The target is a DUF3343 domain-containing protein from Blautia, and the binder is a minibinder, a single small chain of 82 residues. Nothing here was tested at the bench: the structures, and every effect on binding, are a model's predictions.

Target sequence: MIRKKFPCAVLTFSTTTAAMSMEKKCGDYKIPGRLIPVPREITADCGLAWKMTAEDYEAYKQKIERLNLTVEQIVFVEL

Starting design: SNEEEEARDEFERGFMEGLAISFLIFARFKMSREEAFRLFDLFLREMRRRYPHVIELYGEDYVEEHEEWGRRMVAKFLAELQ

How does the starting design sit? It lays two of its helices, the first and the fourth, against the target. On helix 1, the binder's D9 forms a salt bridge with the target's R3, while R8 also sits near R3 and R13 lies along R34, like charges in both cases. Further along, M16 rests on the strand residues L35, I36 and P37, and A20, F23 and L24 gather around M20, on a target helix. On helix 4, W69 covers P37 and L48, M73 meets G47, K76 and F77 lie against T16, and E80 hydrogen-bonds with T16 and T17. This is the first reference, and each mutant below is compared with the best design so far.

### E80Q

What is the modelled effect of E80Q on binding to the target? E80 is near the end of the binder's helix 4. Its side chain packs on the target's T15 and T16, and it hydrogen-bonds to T16 and T17, both to their backbone and to their side chains.

Negative, and by a large margin in the prediction. The model no longer settles on a reliable placement for the mutant, so no new contacts can be read for Q80. Glutamine is nearly the same size and still polar, but it has no charge. A likely reason is that this cluster of hydrogen bonds depends on the negative carboxylate. The reference stays as it was.

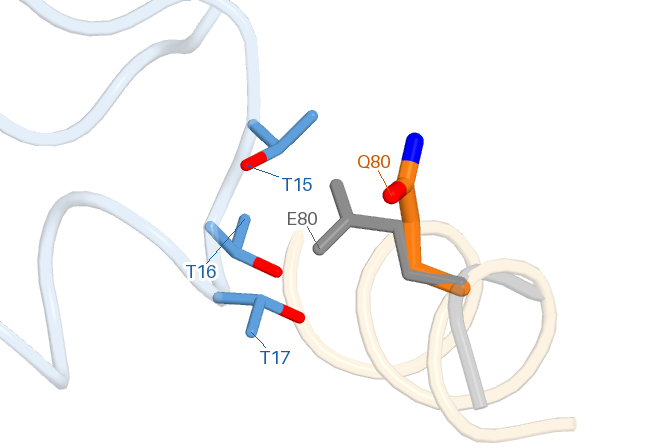
E80Q laid onto the earlier design's pose, with the old side chain in gray, the new one in orange and the target's T15, T16 and T17 in blue. Each close-up shows one of several predicted models, with close polar atoms joined by dashes; a bond that most other predictions lack is treated as absent in the text.

### M73E

Does the M73E mutant gain or lose predicted affinity for the target compared with the reference? M73 lies in the middle of helix 4 and packs on the target's G47, in a loop next to L48.

It loses affinity, and the predicted drop is large. The contacts alone would not suggest it: E73 still packs on G47 and now reaches L48, while M16 also touches L48 and F23 touches T16. What changes is the chemistry. The swap puts a negative charge beside greasy L48, where an uncharged methionine sat, and that is probably costly. M73 is kept.

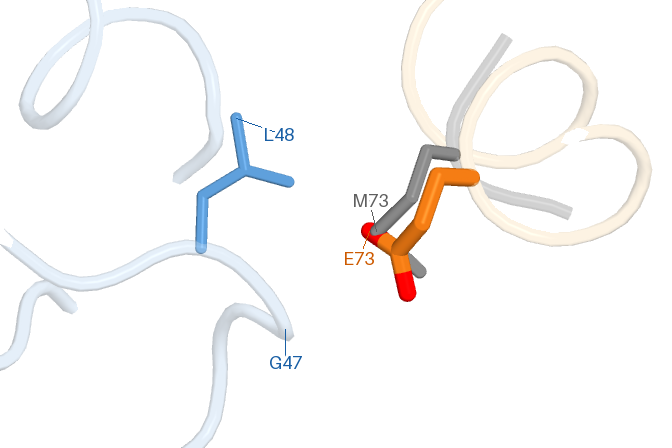
Close-up of M73E beside the target's G47 and L48.

### F23L

Before F23L goes on the order sheet, does it hurt predicted binding to the target? F23 is on helix 1, with its aromatic ring packed on the target's M20.

Yes, binding is predicted to suffer, plainly though not as severely as in the two mutants above. L23 still packs on M20, and F77 now leans on M20 and T17 as well. Leucine is greasy but smaller and has no ring, so it may simply cover M20 less well. The reference keeps F23.

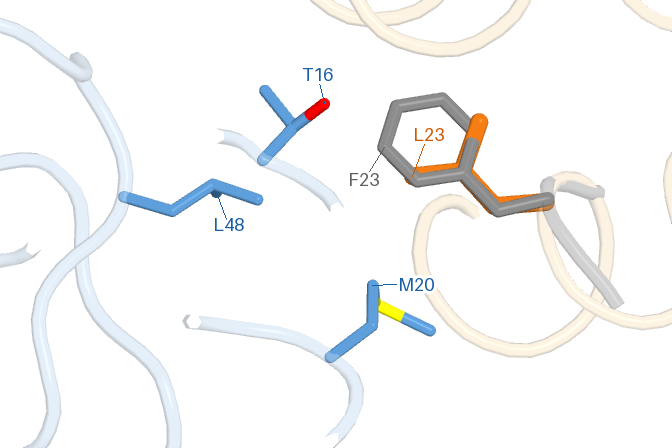
Close-up of F23L with the target's T16, M20 and L48.

### E80H

What is the expected binding outcome of E80H? The swap returns to the glutamate that packs on the target's T15 and T16 and hydrogen-bonds with T16 and T17, and this time puts an imidazole ring there.

Probably much diminished binding. As with glutamine, the model finds no dependable pose. Histidine can form hydrogen bonds, but it lacks glutamate's negative charge and has a different shape. Both failed swaps at this position remove the carboxylate, which fits the idea that the carboxylate is what matters. E80 stays.

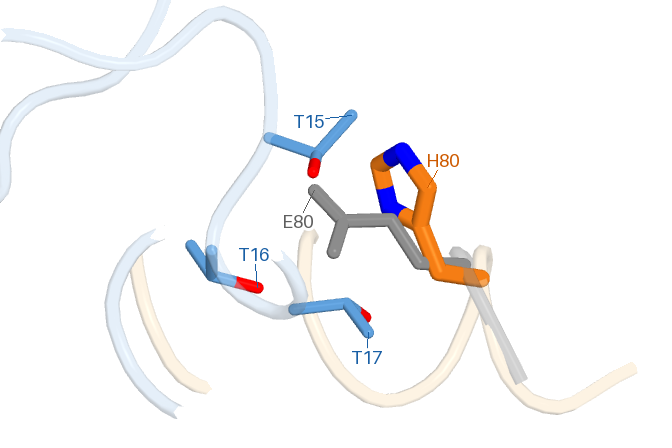
E80H laid onto the earlier design's pose, with the target's T15, T16 and T17.

### R13D

What does R13D do to predicted binding? R13, on helix 1, lies along the target's R34. The two positive charges are close, yet the long arginine side chain packs on its neighbor. Aspartate would reverse the charge.

Negative, again by a wide margin. Opposite charges might be expected to attract, but the mutant has no trustworthy pose, so no salt bridge with R34 can be claimed. Aspartate is also much shorter than arginine, and the lost packing surface may outweigh any gain in charge. R13 remains in the reference.

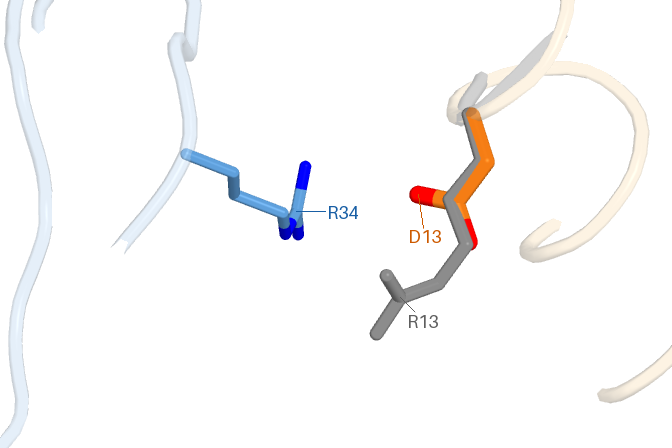
R13D laid onto the earlier design's pose, with the target's R34.

### F23I

Is the F23I mutant predicted to gain or lose affinity compared with the reference? Here the ring that packs on the target's M20 gives way to isoleucine, a branched aliphatic side chain.

It loses affinity, and the predicted loss is large, heavier than with leucine. The model cannot place this mutant with confidence. Neither aliphatic residue replaces phenylalanine, so M20 seems to call for a broad aromatic surface. F23 stays.

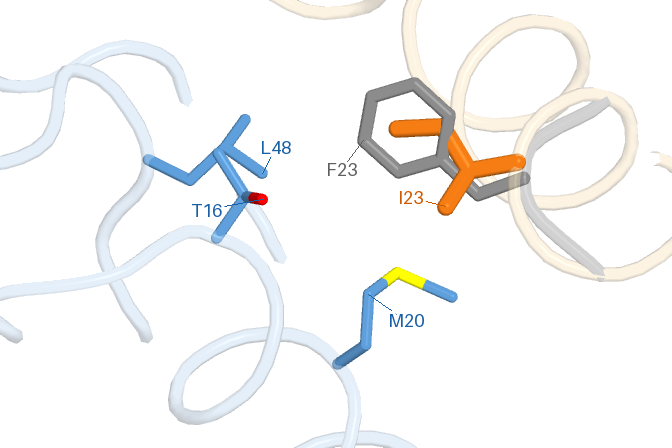
F23I laid onto the earlier design's pose, with the target's T16, M20 and L48.

### K76R

Before K76R is ordered, does it hurt predicted binding to the target? K76 is on helix 4, where its side chain packs on the target's T16. The swap keeps the positive charge but changes the group that carries it.

No, it is predicted to help. R76 still packs on T16, now touches C46 too, and its side chain hydrogen-bonds to the backbone of S14 and D45. Arginine's head group is broader than lysine's and can make several hydrogen bonds at once, which probably suits these loops. The mutant becomes the new reference, so R76 is carried forward.

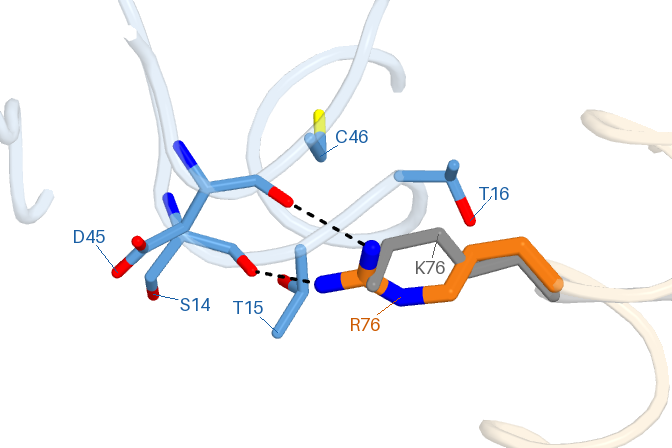
Close-up of K76R with the target's S14, T15, T16, D45 and C46.

### F77S

What is the expected binding outcome of F77S, made on the reference that now carries R76? F77 is next to R76 on helix 4 and packs its ring on the target's T16.

Probably far weaker binding. The model gives no firm pose for the mutant. Serine is small and polar, so it most likely leaves a gap where the ring covered T16. F77 is retained.

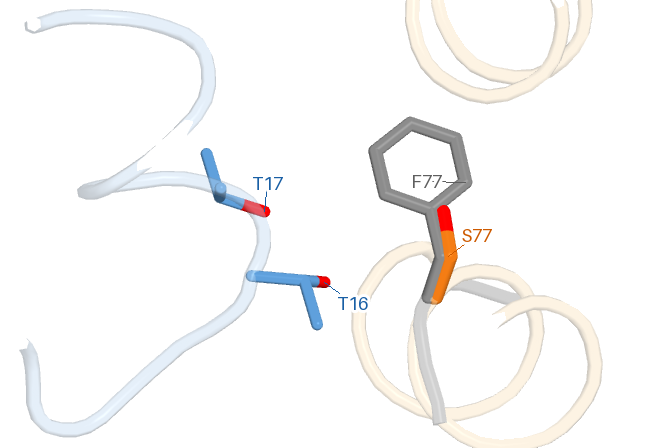
F77S laid onto the earlier design's pose, with the target's T16 and T17.

### N2E

What is the predicted effect of N2E on binding? N2 lies in the loose stretch before helix 1 and has no lasting contact with the target.

Neutral. E2 makes no steady contact either, so the added negative charge has no clear partner. A swap this far from the interface would be expected to matter little. The reference does not change.

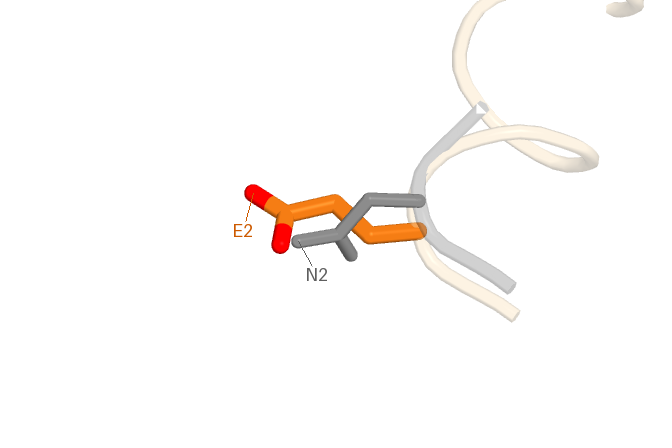
Close-up of N2E, with no target residue near enough to be drawn.

### W69M

Would the W69M mutant gain or lose predicted affinity against the reference? W69 is the first helix 4 residue to meet the target, and its large ring system packs on P37 and L48.

It loses affinity, with a large predicted drop and no pose the model can stand behind. Methionine is greasy too, but narrower and not aromatic, so it probably cannot cover P37 and L48 together as tryptophan does. W69 stays.

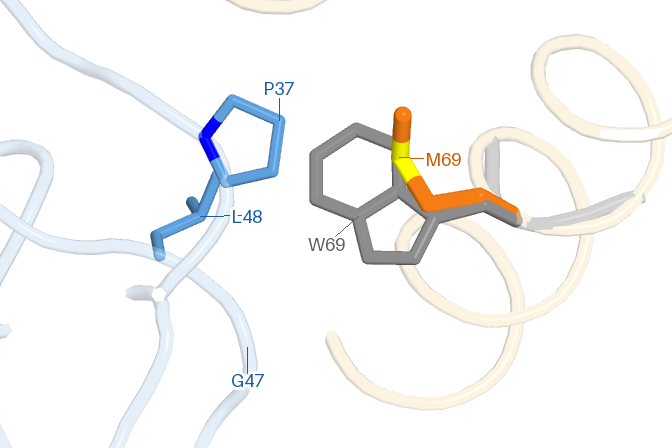
W69M laid onto the earlier design's pose, with the target's P37, G47 and L48.

### L24R

Before L24R goes on the order sheet, does it hurt predicted binding? L24 is on helix 1 and packs on the target's M20, beside F23. The swap trades a greasy side chain for a long, positively charged one.

No, the model expects it to help. R24 forms a salt bridge with the target's E23. The pairing of opposite charges is the likely gain, and A20 and F23 still cover M20. The reference now carries both R76 and R24.

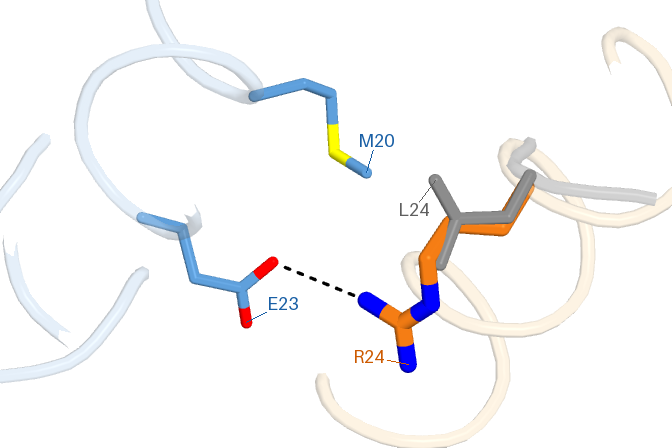
Close-up of L24R with the target's M20 and E23.

### F77L

What is the expected binding outcome of F77L on this updated reference? F77 still packs on the target's T16, and leucine would keep the spot greasy but remove the ring.

Probably much diminished binding. L77 does pack on T16, and F23 now touches T16 as well, but A20 loses its contact with M20. That lost contact may be part of the cost, though these contacts don't fully explain so large a drop. F77 is kept.

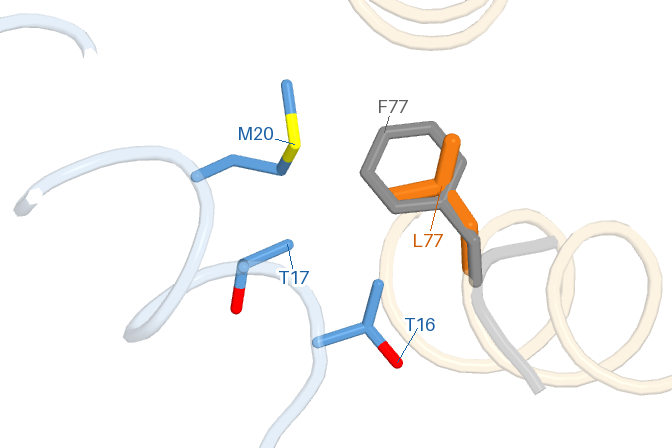
Close-up of F77L with the target's T16, T17 and M20.

### N2E, on the newer reference

What does N2E do to predicted binding now? With R76 and R24 in place, N2 only brushes the target's M1.

Neutral, as before. E2 grazes M1 just as lightly, and so slight a contact gives the new charge little to act on. N2 stays.

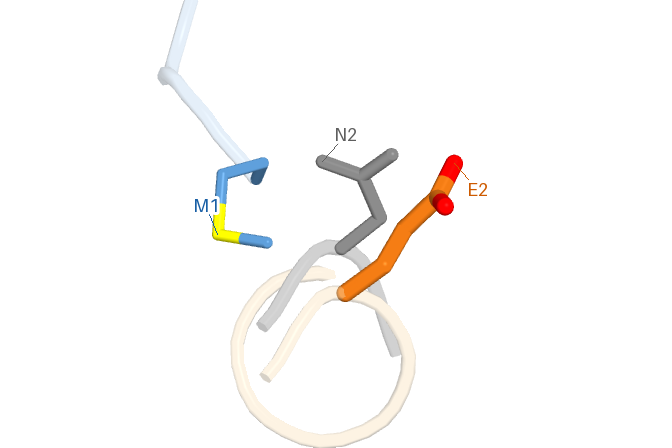
Close-up of N2E with the target's M1.

### W69M, on the newer reference

Does W69M gain or lose predicted affinity when R24 is also present? W69 packs on the target's P37 and L48, as it did earlier.

It loses affinity, and the predicted loss is again large, with no reliable pose. The added salt bridge at R24 does not make up for losing the tryptophan, whose broad surface is probably what this patch needs. The reference keeps W69.

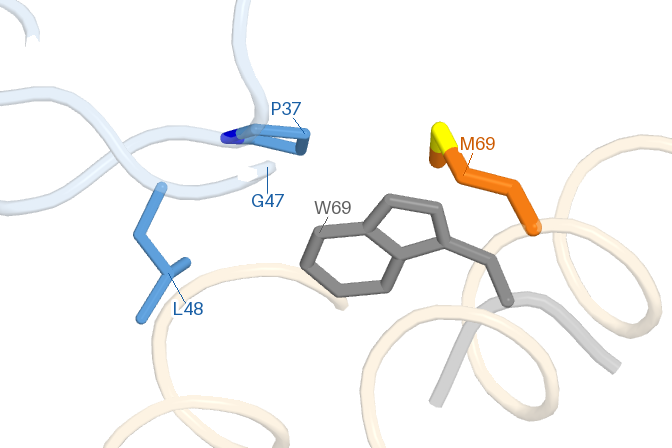
Close-up of W69M with the target's P37, G47 and L48.

### R13Y

Before R13Y is ordered, does it hurt predicted binding? R13 packs on the target's R34 in spite of their like charges, and tyrosine would take the positive charge away.

No, it is essentially neutral in the model. Y13 packs on R34 as well. Like arginine, and unlike aspartate, it is large enough to lie against that side chain, which suggests that packing matters more here than charge. With no predicted gain, R13 is kept.

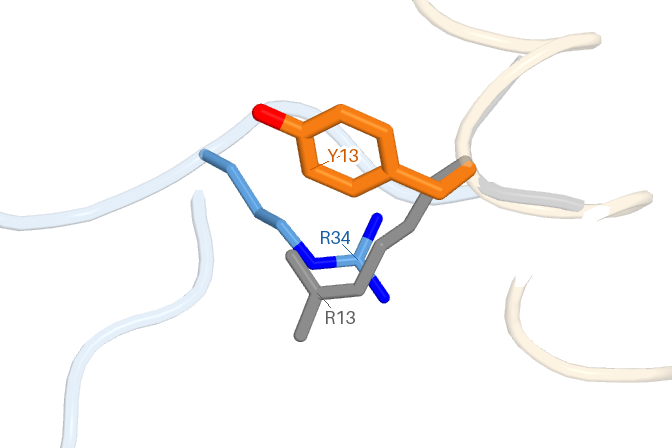
Close-up of R13Y with the target's R34.

### F77N

What is the expected binding outcome of F77N? The ring that packs on the target's T16 would give way to a small polar amide.

Probably unchanged binding. N77 hydrogen-bonds to T16, and F23 now packs on T16 too. The new hydrogen bond may repay the lost ring contact, something neither leucine nor serine was seen to offer. F77 remains in the reference.

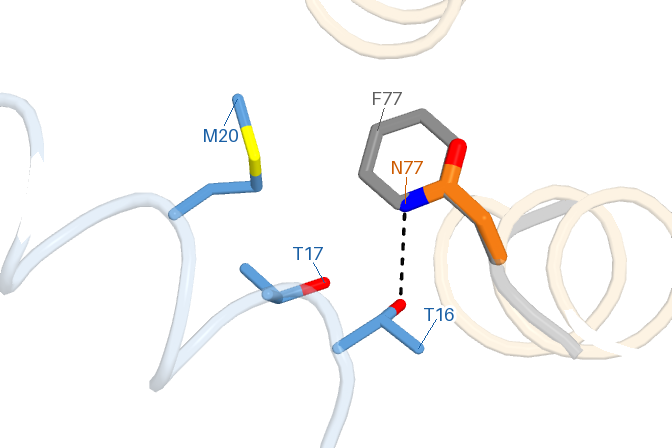
Close-up of F77N with the target's T16, T17 and M20.

### R8A

What is the predicted effect of R8A? R8, near the start of helix 1, sits close to the target's R3, positive beside positive.

Neutral. A8 has no steady contact with the target. Removing the like charge might have been expected to help, but the model sees no gain, so any repulsion was probably weak. R8 stays.

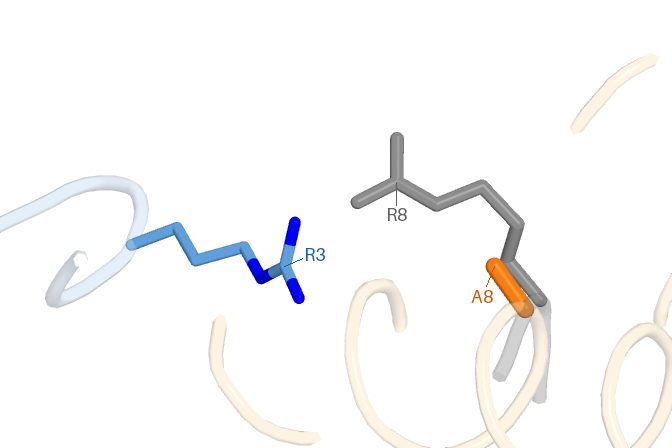
Close-up of R8A with the target's R3.

### The design that comes out best

The best design overall is the starting one with two swaps, K76R and L24R. Each was predicted to help when it was added, and together they are predicted to bind far better than the start.

Final design: SNEEEEARDEFERGFMEGLAISFRIFARFKMSREEAFRLFDLFLREMRRRYPHVIELYGEDYVEEHEEWGRRMVARFLAELQ

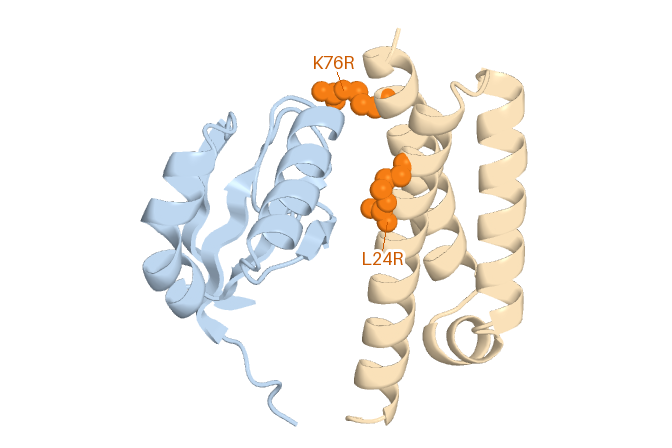
The whole final complex, with the target in pale blue, the binder in pale orange and the side chains that differ from the start as orange spheres.

### What this target wants from a binder

The predictions favor a binder that offers two helices with a different job at each patch. Around the target's P37 and L48, they favor a broad aromatic side chain, as at W69; methionine fails there on both references. Next to it, by G47, they favor an uncharged, greasy residue such as M73 over glutamate. At M20 they favor phenylalanine at position 23, with leucine worse and isoleucine worse still.

The threonines T15 to T17 want a partner that can hydrogen-bond. Glutamate at position 80 looks hard to replace, since both glutamine and histidine fail. Position 77 accepts phenylalanine or asparagine, but not serine or leucine, so greasiness alone is no guide there.

Arginine is favored where it has a partner: at 76, reaching the backbone of S14 and D45, and at 24, facing E23. Near R34, position 13 takes arginine or tyrosine, but not short, negative aspartate. R3 is paired with the binder's E5 in the final model, though no swap tested that contact, and R8 beside it seems dispensable. Position 2 hardly matters in these predictions, so effort is better spent on the helix faces that meet the target.